# Mutating a minibinder against HPr

The target is the phosphocarrier protein HPr from Bacteroidota.

Target sequence: MISKDYVIYSAAGIHARPATALIKLAKTYQSVISLKKGDKTVRLNSMLNILAMATQAGDTLTVLVEGPDETEAAAAIDTFFTEQLKNL

Starting binder: SEERVERILERGIDVYDQAAALRRRVSRDPAASRELLRIRLAAIDIFERVFAVEDSPAGPDSGAGKRELRRLERIASRADRRLQRQVRAFRASQ

Folding the sequences together gives this model.
């Protein structure tokens, strides 16, 4: 299992566009990918659950990746949060 | 079918985000606030159903998949019209 924290800088937080992109990215991997904020943990497979987290600028999200391709999946998620999210 | 999926998702994203943004500006109007929440929930349902078609064994290029995508495209258009009605009502109230 790989775990990494990301601080969200976007003023809109994680809205529908980045949430959709995350789900589509997660679907290309066999690993189970989850987002955690505070006491809430949700899988990256439900728009409702992701959007209900109500992530805002300044929040820290923990990404949890576990599975046979977890190294590749975690690297892709890292690129999403560090490089792609700012353009969404 | 991939182009149709992308069109439906793009429409849903635009509807959801605009409804969320507008809802923040009409928070003191309970009826408008409720309708904008319903529009957002409709967009979420569209996303979930598009993903379900993509994940189905038959897939988005099957007969059933194509029928569902056409239905979802109509539902997305309806949600967009509901959103635009709220946008016009808000502008009229300024």
């Amino acid at each position: 299992m790989i775990s990494k924290d990301y601080v969200i800088y976007s003023a809109a937080g994680i809205h529908a566009r980045p949430a959709t992109a995350l789900i589509k990215l997660a679907k290309t991997y066999q690993s189970v990918i989850s987002l955690k904020k505070g006491d809430k943990t949700v899988r990256l497979n439900s728009m409702l659950n992701i959007l209900a987290m109500a992530t805002q600028a300044g929040d820290t999200l923990t990404v949890l990746v576990e599975g046979p391709d977890e190294t590749e999946a975690a690297a892709a998620i890292d690129t999403f949060f560090t490089e792609q999210l700012k353009n969404l | 079918s991939e182009e149709r999926v992308e069109r439906i998702l793009e429409r849903g994203i635009d509807v959801y985000d605009q409804a969320a943004a507008l809802r923040r500006r009409v928070s003191r109007d309970p009826a408008a606030s409720r309708e904008l929440l319903r529009i957002r929930l409709a967009a979420i349902d569209i996303f979930e159903r598009v993903f379900a078609v993509e994940d189905s064994p038959a897939g988005p290029d099957s007969g059933a998949g194509k029928r569902e995508l056409r239905r979802l495209e109509r539902i997305a258009s309806r949600a967009d019209r509901r959103l635009q009605r709220q946008v016009r009502a808000f502008r009229a109230s300024q």

Nothing here is measured in a lab: both the structures and the effects of the mutations are computed.

1. The mutant with p.Arg40Met, p.Glu48Asp and p.Ile75Leu shows a predicted gain in affinity. On the binder's second helix, Glu48 hydrogen-bonds to the backbone of the target's Met47. The shorter Asp keeps that bond, adds one to the backbone of target Leu48, and nestles against target Ser46 and Met47. Binder Ile44 and Phe51 also pick up Met47. Positions 40 and 75 make no lasting contact before or after, so Asp48 is the likeliest cause, though it is not tested alone. All three mutations carry forward.

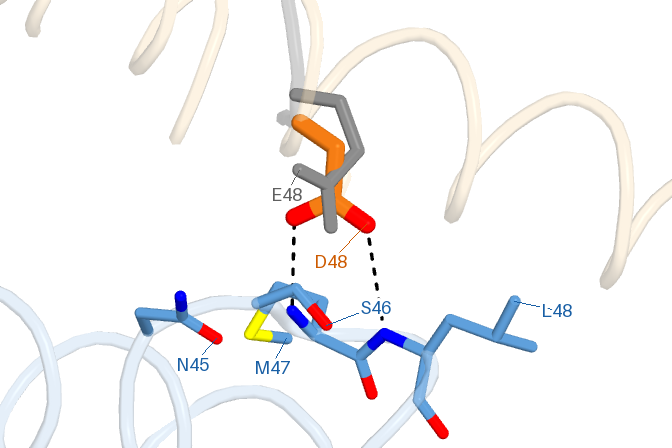
Binder mutation p.Glu48Asp beside target Ser46, Met47 and Leu48, with the old side chain in gray, the new one in orange and target residues in blue. The close-ups each come from a single predicted structure, whose polar contacts are dashed; the text follows the consensus of the predictions, so the two can differ.

2. Carrying p.Leu9Phe, p.Glu10Met and p.Asp48Glu, the binder is predicted to bind far more weakly than the best design so far. On the first helix, Phe9 rests on the target's Thr20 and Lys24, which Leu only grazed. But uncharged Met10 cannot keep the salt bridge to target Arg17, and binder Asp14 loses its own. Glu48 gains a hydrogen bond to target Ser46 but gives up the one to the Leu48 backbone. The losses at these two sites may add up.

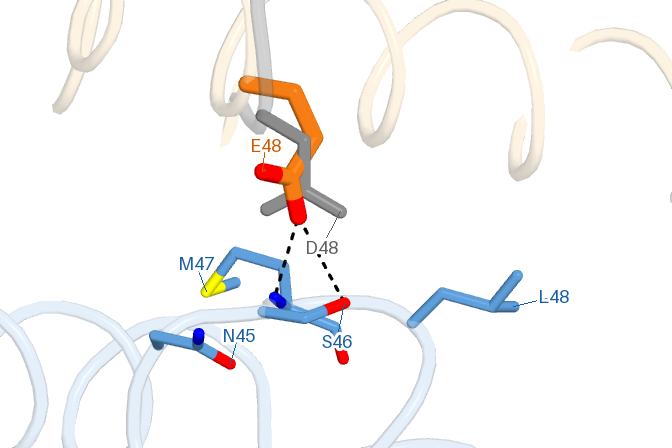
Binder mutation p.Asp48Glu beside target Ser46, Met47 and Leu48.

3. Applied to the best design so far, p.Ile13Leu, p.Phe51Tyr and p.Asp55Leu strongly disfavor predicted binding. Leu13 covers the same target residues as Ile: Ala16, Arg17 and Thr20. Tyr51, with its added hydroxyl, stays on target Ile23 but leaves Met47, and Leu55 has no charge to pair with target Lys27 as Asp did. Binder Asp17 also trades its contact with target His15 for a salt bridge to Arg17. No single mutation can be blamed.

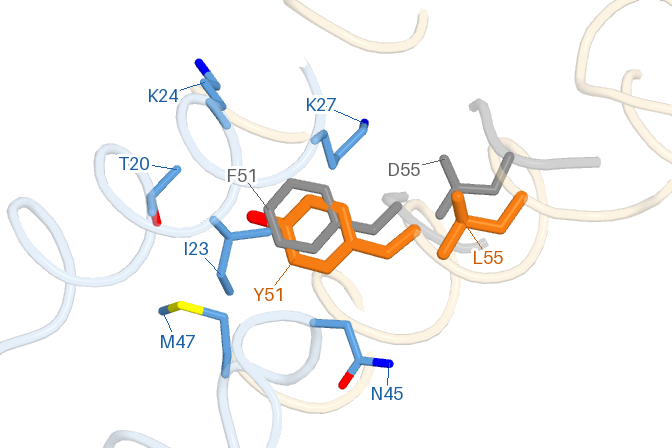
Binder mutations p.Phe51Tyr and p.Asp55Leu near target Ile23, Lys27 and Met47.

4. Combining p.Glu10Trp, p.Asp48Gln and p.Phe51Leu gives a large loss of predicted affinity. The complex cannot be modelled reliably, so there are no new contacts to read. The mutations replace the acid paired with the target's Arg17, the short acid bonded to its backbone, and the ring lying on its Ile23 and Met47.

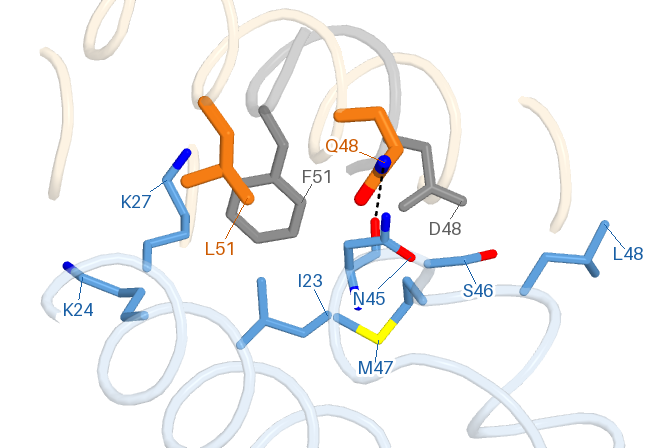
Binder mutations p.Asp48Gln and p.Phe51Leu near target Ile23, Ser46, Met47 and Leu48.

5. With p.Asp17Gly, the binder is essentially unchanged in predicted binding. Asp17, on the first helix, touches the target's His15 and Ala16, hydrogen-bonding to the former and to the backbone of the latter. Glycine keeps none of this. Perhaps these bonds gain little over the ones the same groups could make with water. The best design so far keeps Asp17.

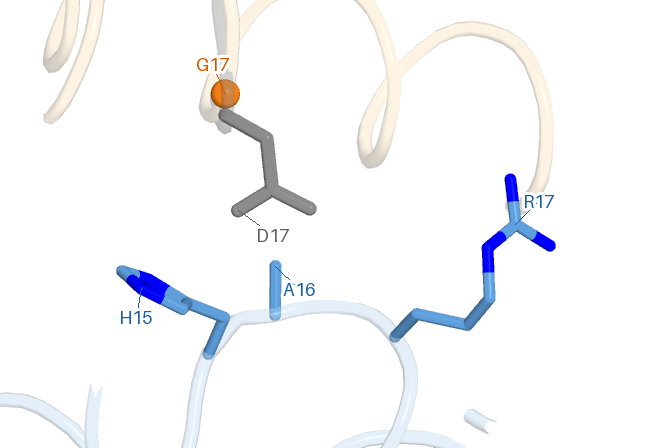
Binder mutation p.Asp17Gly beside target His15, Ala16 and Arg17.

6. The mutation p.Tyr16His is predicted to be binding-neutral. Histidine lies against the target's Ala16 and Leu51 just as tyrosine does, and binder Asp17 adds a hydrogen bond to the backbone of target Arg17. A smaller ring seems enough to cover this patch, but it offers no advantage and is not kept.

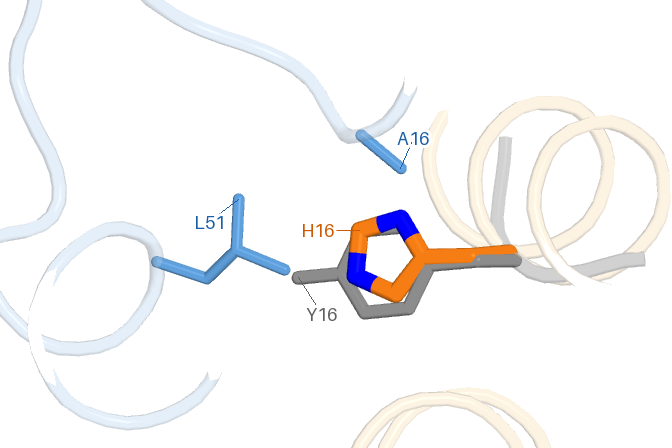
Binder mutation p.Tyr16His beside target Ala16 and Leu51.

7. The mutant with p.Ile13Thr, p.Lys66Arg and p.Phe90Tyr loses predicted affinity. Thr13 still meets the target's Ala16 and Arg17 but no longer reaches Thr20, while binder Phe51 shifts from target Met47 to Lys27. Positions 66 and 90, on the third helix, have no steady contact in either form. That points to the smaller, more polar residue at 13, without proving it.

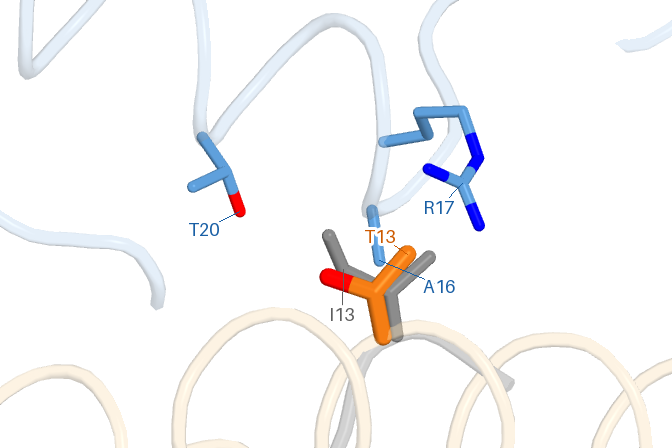
Binder mutation p.Ile13Thr beside target Ala16, Arg17 and Thr20.

8. Carrying p.Glu10Gln, p.Ile44Val and p.Phe51Met, the binder is severely impaired in predicted binding. Gln10 only brushes the target's Arg17. Val44, a carbon shorter than Ile, holds target Met47 and Leu48 but loses Leu51. Met51 leaves target Ile23 and Met47 for Lys27, and binder Phe47 slides from target Ala16 toward Thr20 and Ile23. Poorer coverage of the hydrophobic surface is a plausible cause.

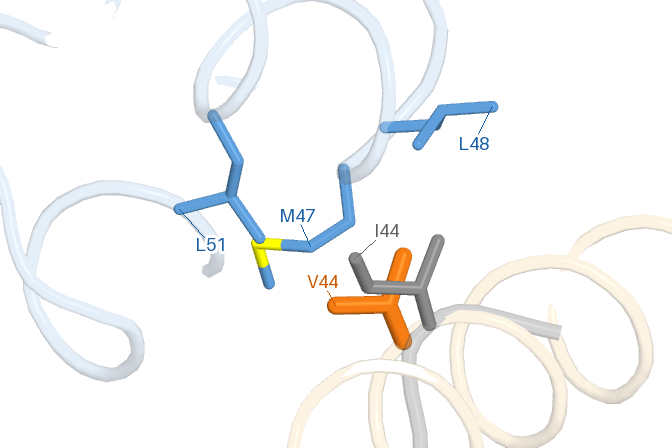
Binder mutation p.Ile44Val beside target Met47, Leu48 and Leu51.

9. On its own, p.Ile13Tyr disfavors predicted binding. Tyrosine touches the same target Ala16, Arg17 and Thr20, but other contacts suffer. Binder Asp14 loses its salt bridge to target Arg17, and binder Asp48 its bond to the target's Leu48 backbone, even as Phe51 gains contact with target Thr20 and Lys24. The ring may be too bulky to let both helices sit as before.

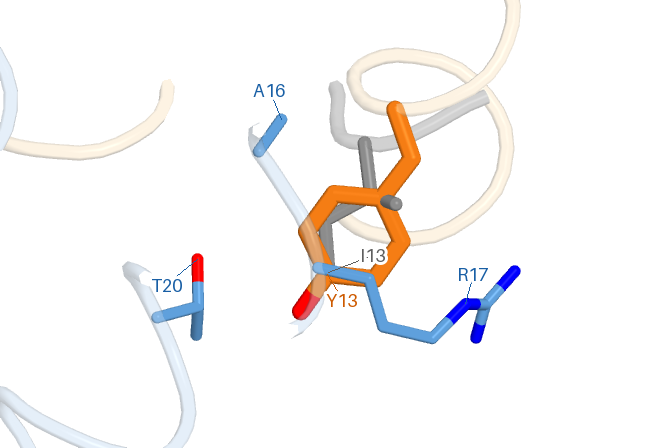
Binder mutation p.Ile13Tyr beside target Ala16, Arg17 and Thr20.

10. Together, p.Tyr16Met, p.Ile44Trp and p.Asp48Tyr bring a steep drop in predicted affinity. No dependable binding arrangement emerges, so any explanation is tentative. Binder Ile44 and Asp48 both sit against the target's Met47 and Leu48, where two large rings could crowd each other. Binder position 16 also loses the ring that lay on target Ala16 and Leu51.

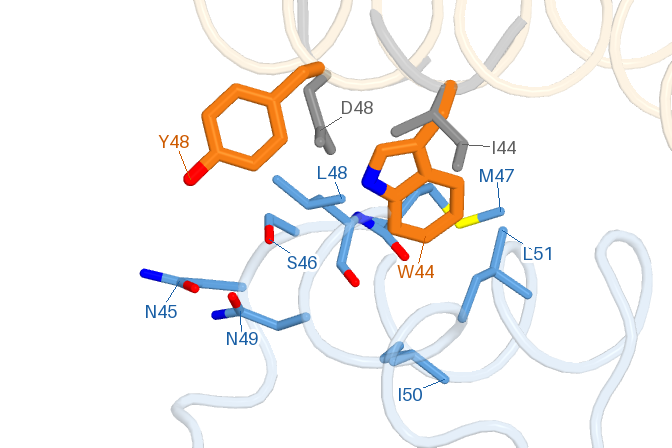
Binder mutations p.Ile44Trp and p.Asp48Tyr, laid onto the earlier design's pose, near target Ser46, Met47, Leu48 and Leu51.

11. Carrying p.Ala21Pro, the binder is improved in predicted binding. Neither residue makes steady contact with the target. The only addition is a hydrogen bond from binder Asp17 to the backbone of target Arg17, which also appeared in mutant 6 without benefit, so the contacts do not explain the gain. Proline tends to bend a helix and might subtly reshape the first one. This becomes the best design so far.

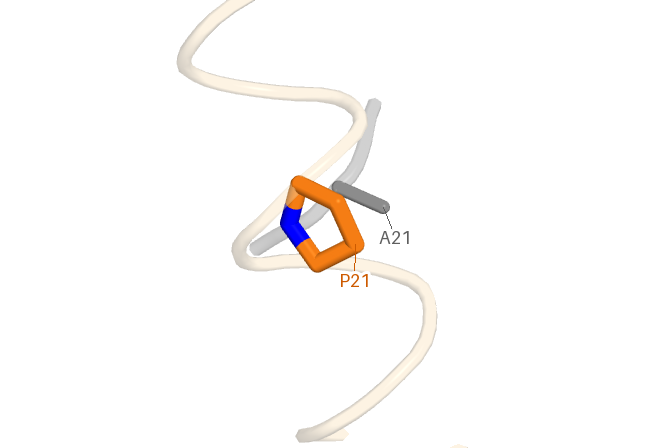
Binder mutation p.Ala21Pro, with no target residue near enough to draw.

12. Applied to this new design, p.Glu6Asn, p.Asp48Glu and p.Phe51Leu sharply weaken predicted binding. Neutral Asn6 loses the salt bridge to the target's Lys24. Glu48 makes only glancing contact where Asp was bonded to the target backbone, and Leu51 hardly reaches target Ile23 or Lys27 and is off Met47. All three positions loosen at once, so their shares of the loss are unknown.

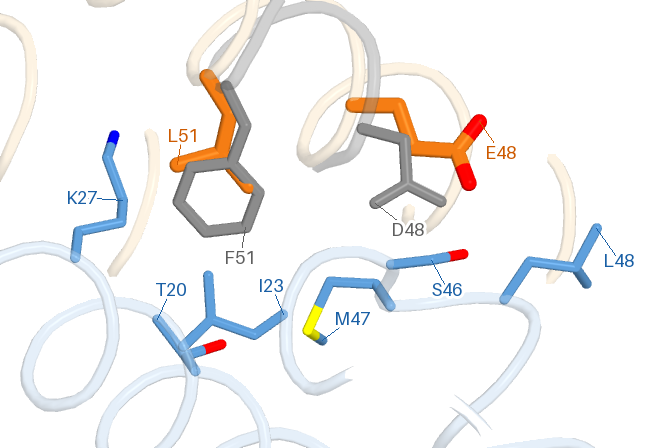
Binder mutations p.Asp48Glu and p.Phe51Leu near target Ile23, Lys27, Ser46, Met47 and Leu48.

13. The mutant with p.Glu3Ala, p.Glu10Gln and p.Ser77Arg has about the same predicted affinity as the best design so far. Positions 3 and 77 have no steady target contact either way. Gln10 gives up the salt bridge to target Arg17 at no evident cost, perhaps because binder Asp14 still pairs with that arginine. None of the three is kept.

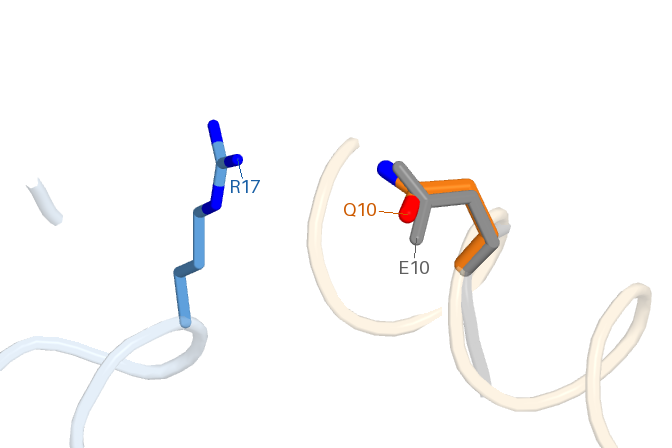
Binder mutation p.Glu10Gln beside target Arg17.

14. With p.Ile13Thr, p.Tyr16His and p.Gln18Asp, the binder is greatly impaired in predicted binding. Thr13 again falls short of the target's Thr20, His16 holds target Ala16 and Leu51, and position 18 makes no lasting contact as Gln or Asp. The binder shifts on the target, and its Phe51 leaves Met47. Since His16 was harmless alone, Thr13 is a suspect, though the larger drop than in mutant 7 suggests that other changes contribute.

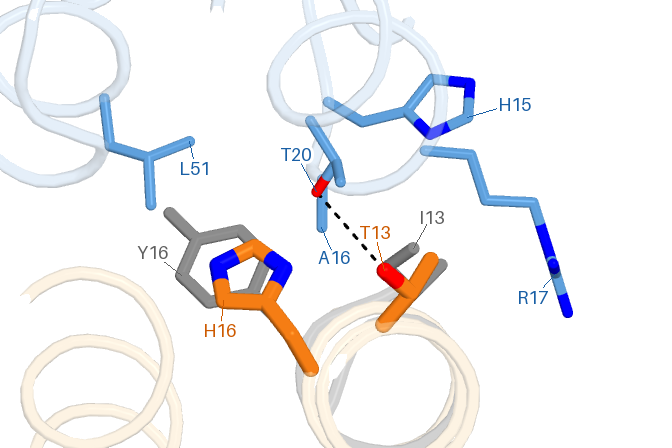
Binder mutations p.Ile13Thr and p.Tyr16His near target Ala16, Arg17, Thr20 and Leu51.

15. Introducing p.Ile13Val, p.Tyr16Asn and p.Asp48Asn heavily disfavors predicted binding. Val13 keeps the contacts of Ile, but Asn16, lacking a ring, loses the target's Leu51. Asn48 is Asp's size without its charge, and retains only the bond to the target's Met47 backbone. Binder Phe47 also leaves target Ala16, and Phe51 leaves Met47. Several small retreats may together loosen the interface.

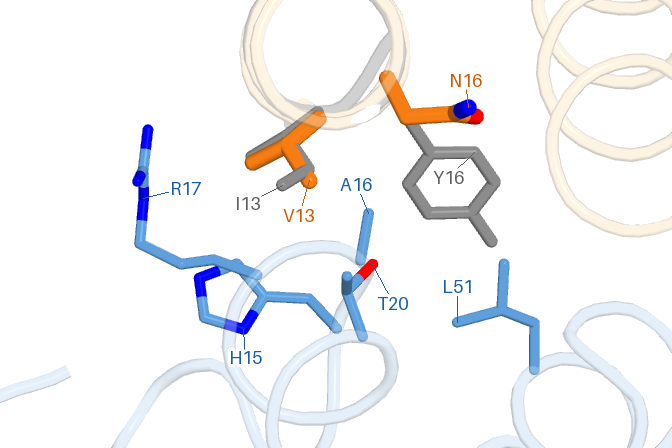
Binder mutations p.Ile13Val and p.Tyr16Asn near target Ala16, Arg17, Thr20 and Leu51.

16. The p.Ser1Gly mutant is level with the best design so far in predicted affinity. The binder's first residue lies outside the helices and has no steady hold on the target in either form, so little change is expected. Serine stays.

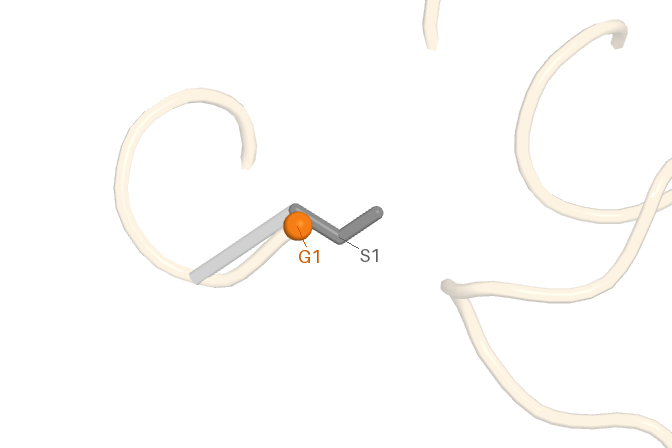
Binder mutation p.Ser1Gly, with no target residue near enough to draw.

17. Carrying only p.Glu10Gln, the binder is effectively unchanged in predicted binding. The salt bridge to the target's Arg17 fades to a light touch, and the mutation is not adopted. This agrees with mutant 13, and suggests that the loss in mutant 8 owes more to the changes at binder positions 44 and 51.

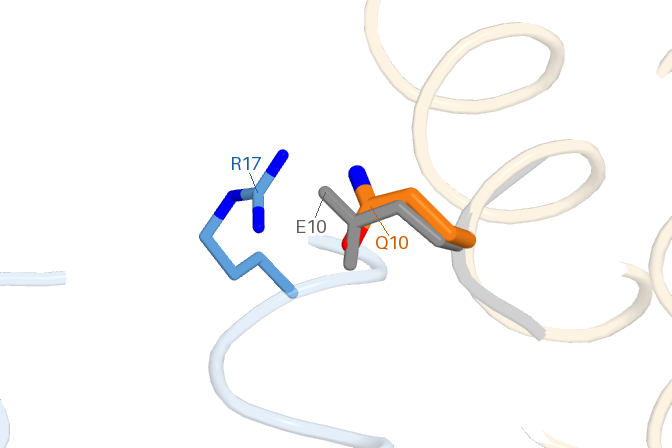
Binder mutation p.Glu10Gln beside target Arg17.

The best design overall is mutant 11, with p.Arg40Met, p.Glu48Asp, p.Ile75Leu and p.Ala21Pro. It has a confidently modelled interface and is predicted to bind far better than the starting design.

Final binder: SEERVERILERGIDVYDQAAPLRRRVSRDPAASRELLRIMLAAIDIFDRVFAVEDSPAGPDSGAGKRELRRLERLASRADRRLQRQVRAFRASQ

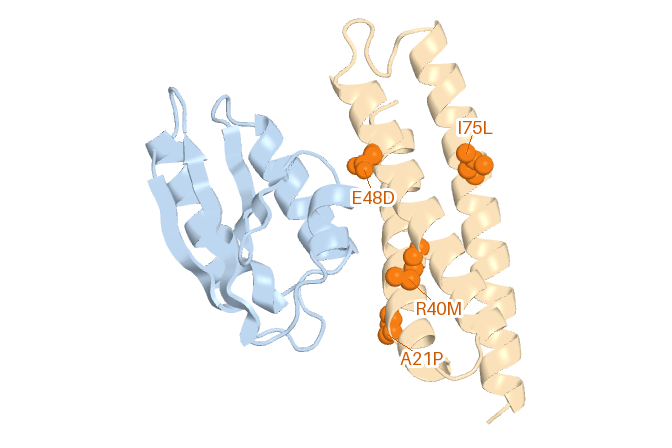
The final complex, with the target in pale blue, the binder in pale orange and the side chains that differ from the start as orange spheres.

For this target, the predictions favor closely fitted hydrophobic side chains on the binder's first two helices. Ile13 suits the target's Ala16, Arg17 and Thr20, and a ring at binder position 16, Tyr or His, covers target Ala16 and Leu51. On the second helix, Ile44 meets target Leu48 and Leu51, Phe47 meets Ala16 and Met47, and Phe51 meets Ile23 and Met47. Beside them, the favored residue at binder position 48 is Asp, a short acid that bonds to the backbone of target Met47 and Leu48. Pro21 is also favored, for reasons that remain unclear.

Binder acids pair with the target's positive charges: Glu6 with Lys24, Glu10 and Asp14 with Arg17, and Glu54 and Asp55 with Lys27. Not every polar contact matters, since binder Glu10 can become Gln, or Asp17 become Gly, at little predicted cost.

The predictions argue against bulky Tyr at binder position 13, and probably against polar Thr there too. They also discourage replacing Ile44, Asp48 or Phe51, or removing the charge at 6 or 55, although those changes only ever appear alongside others.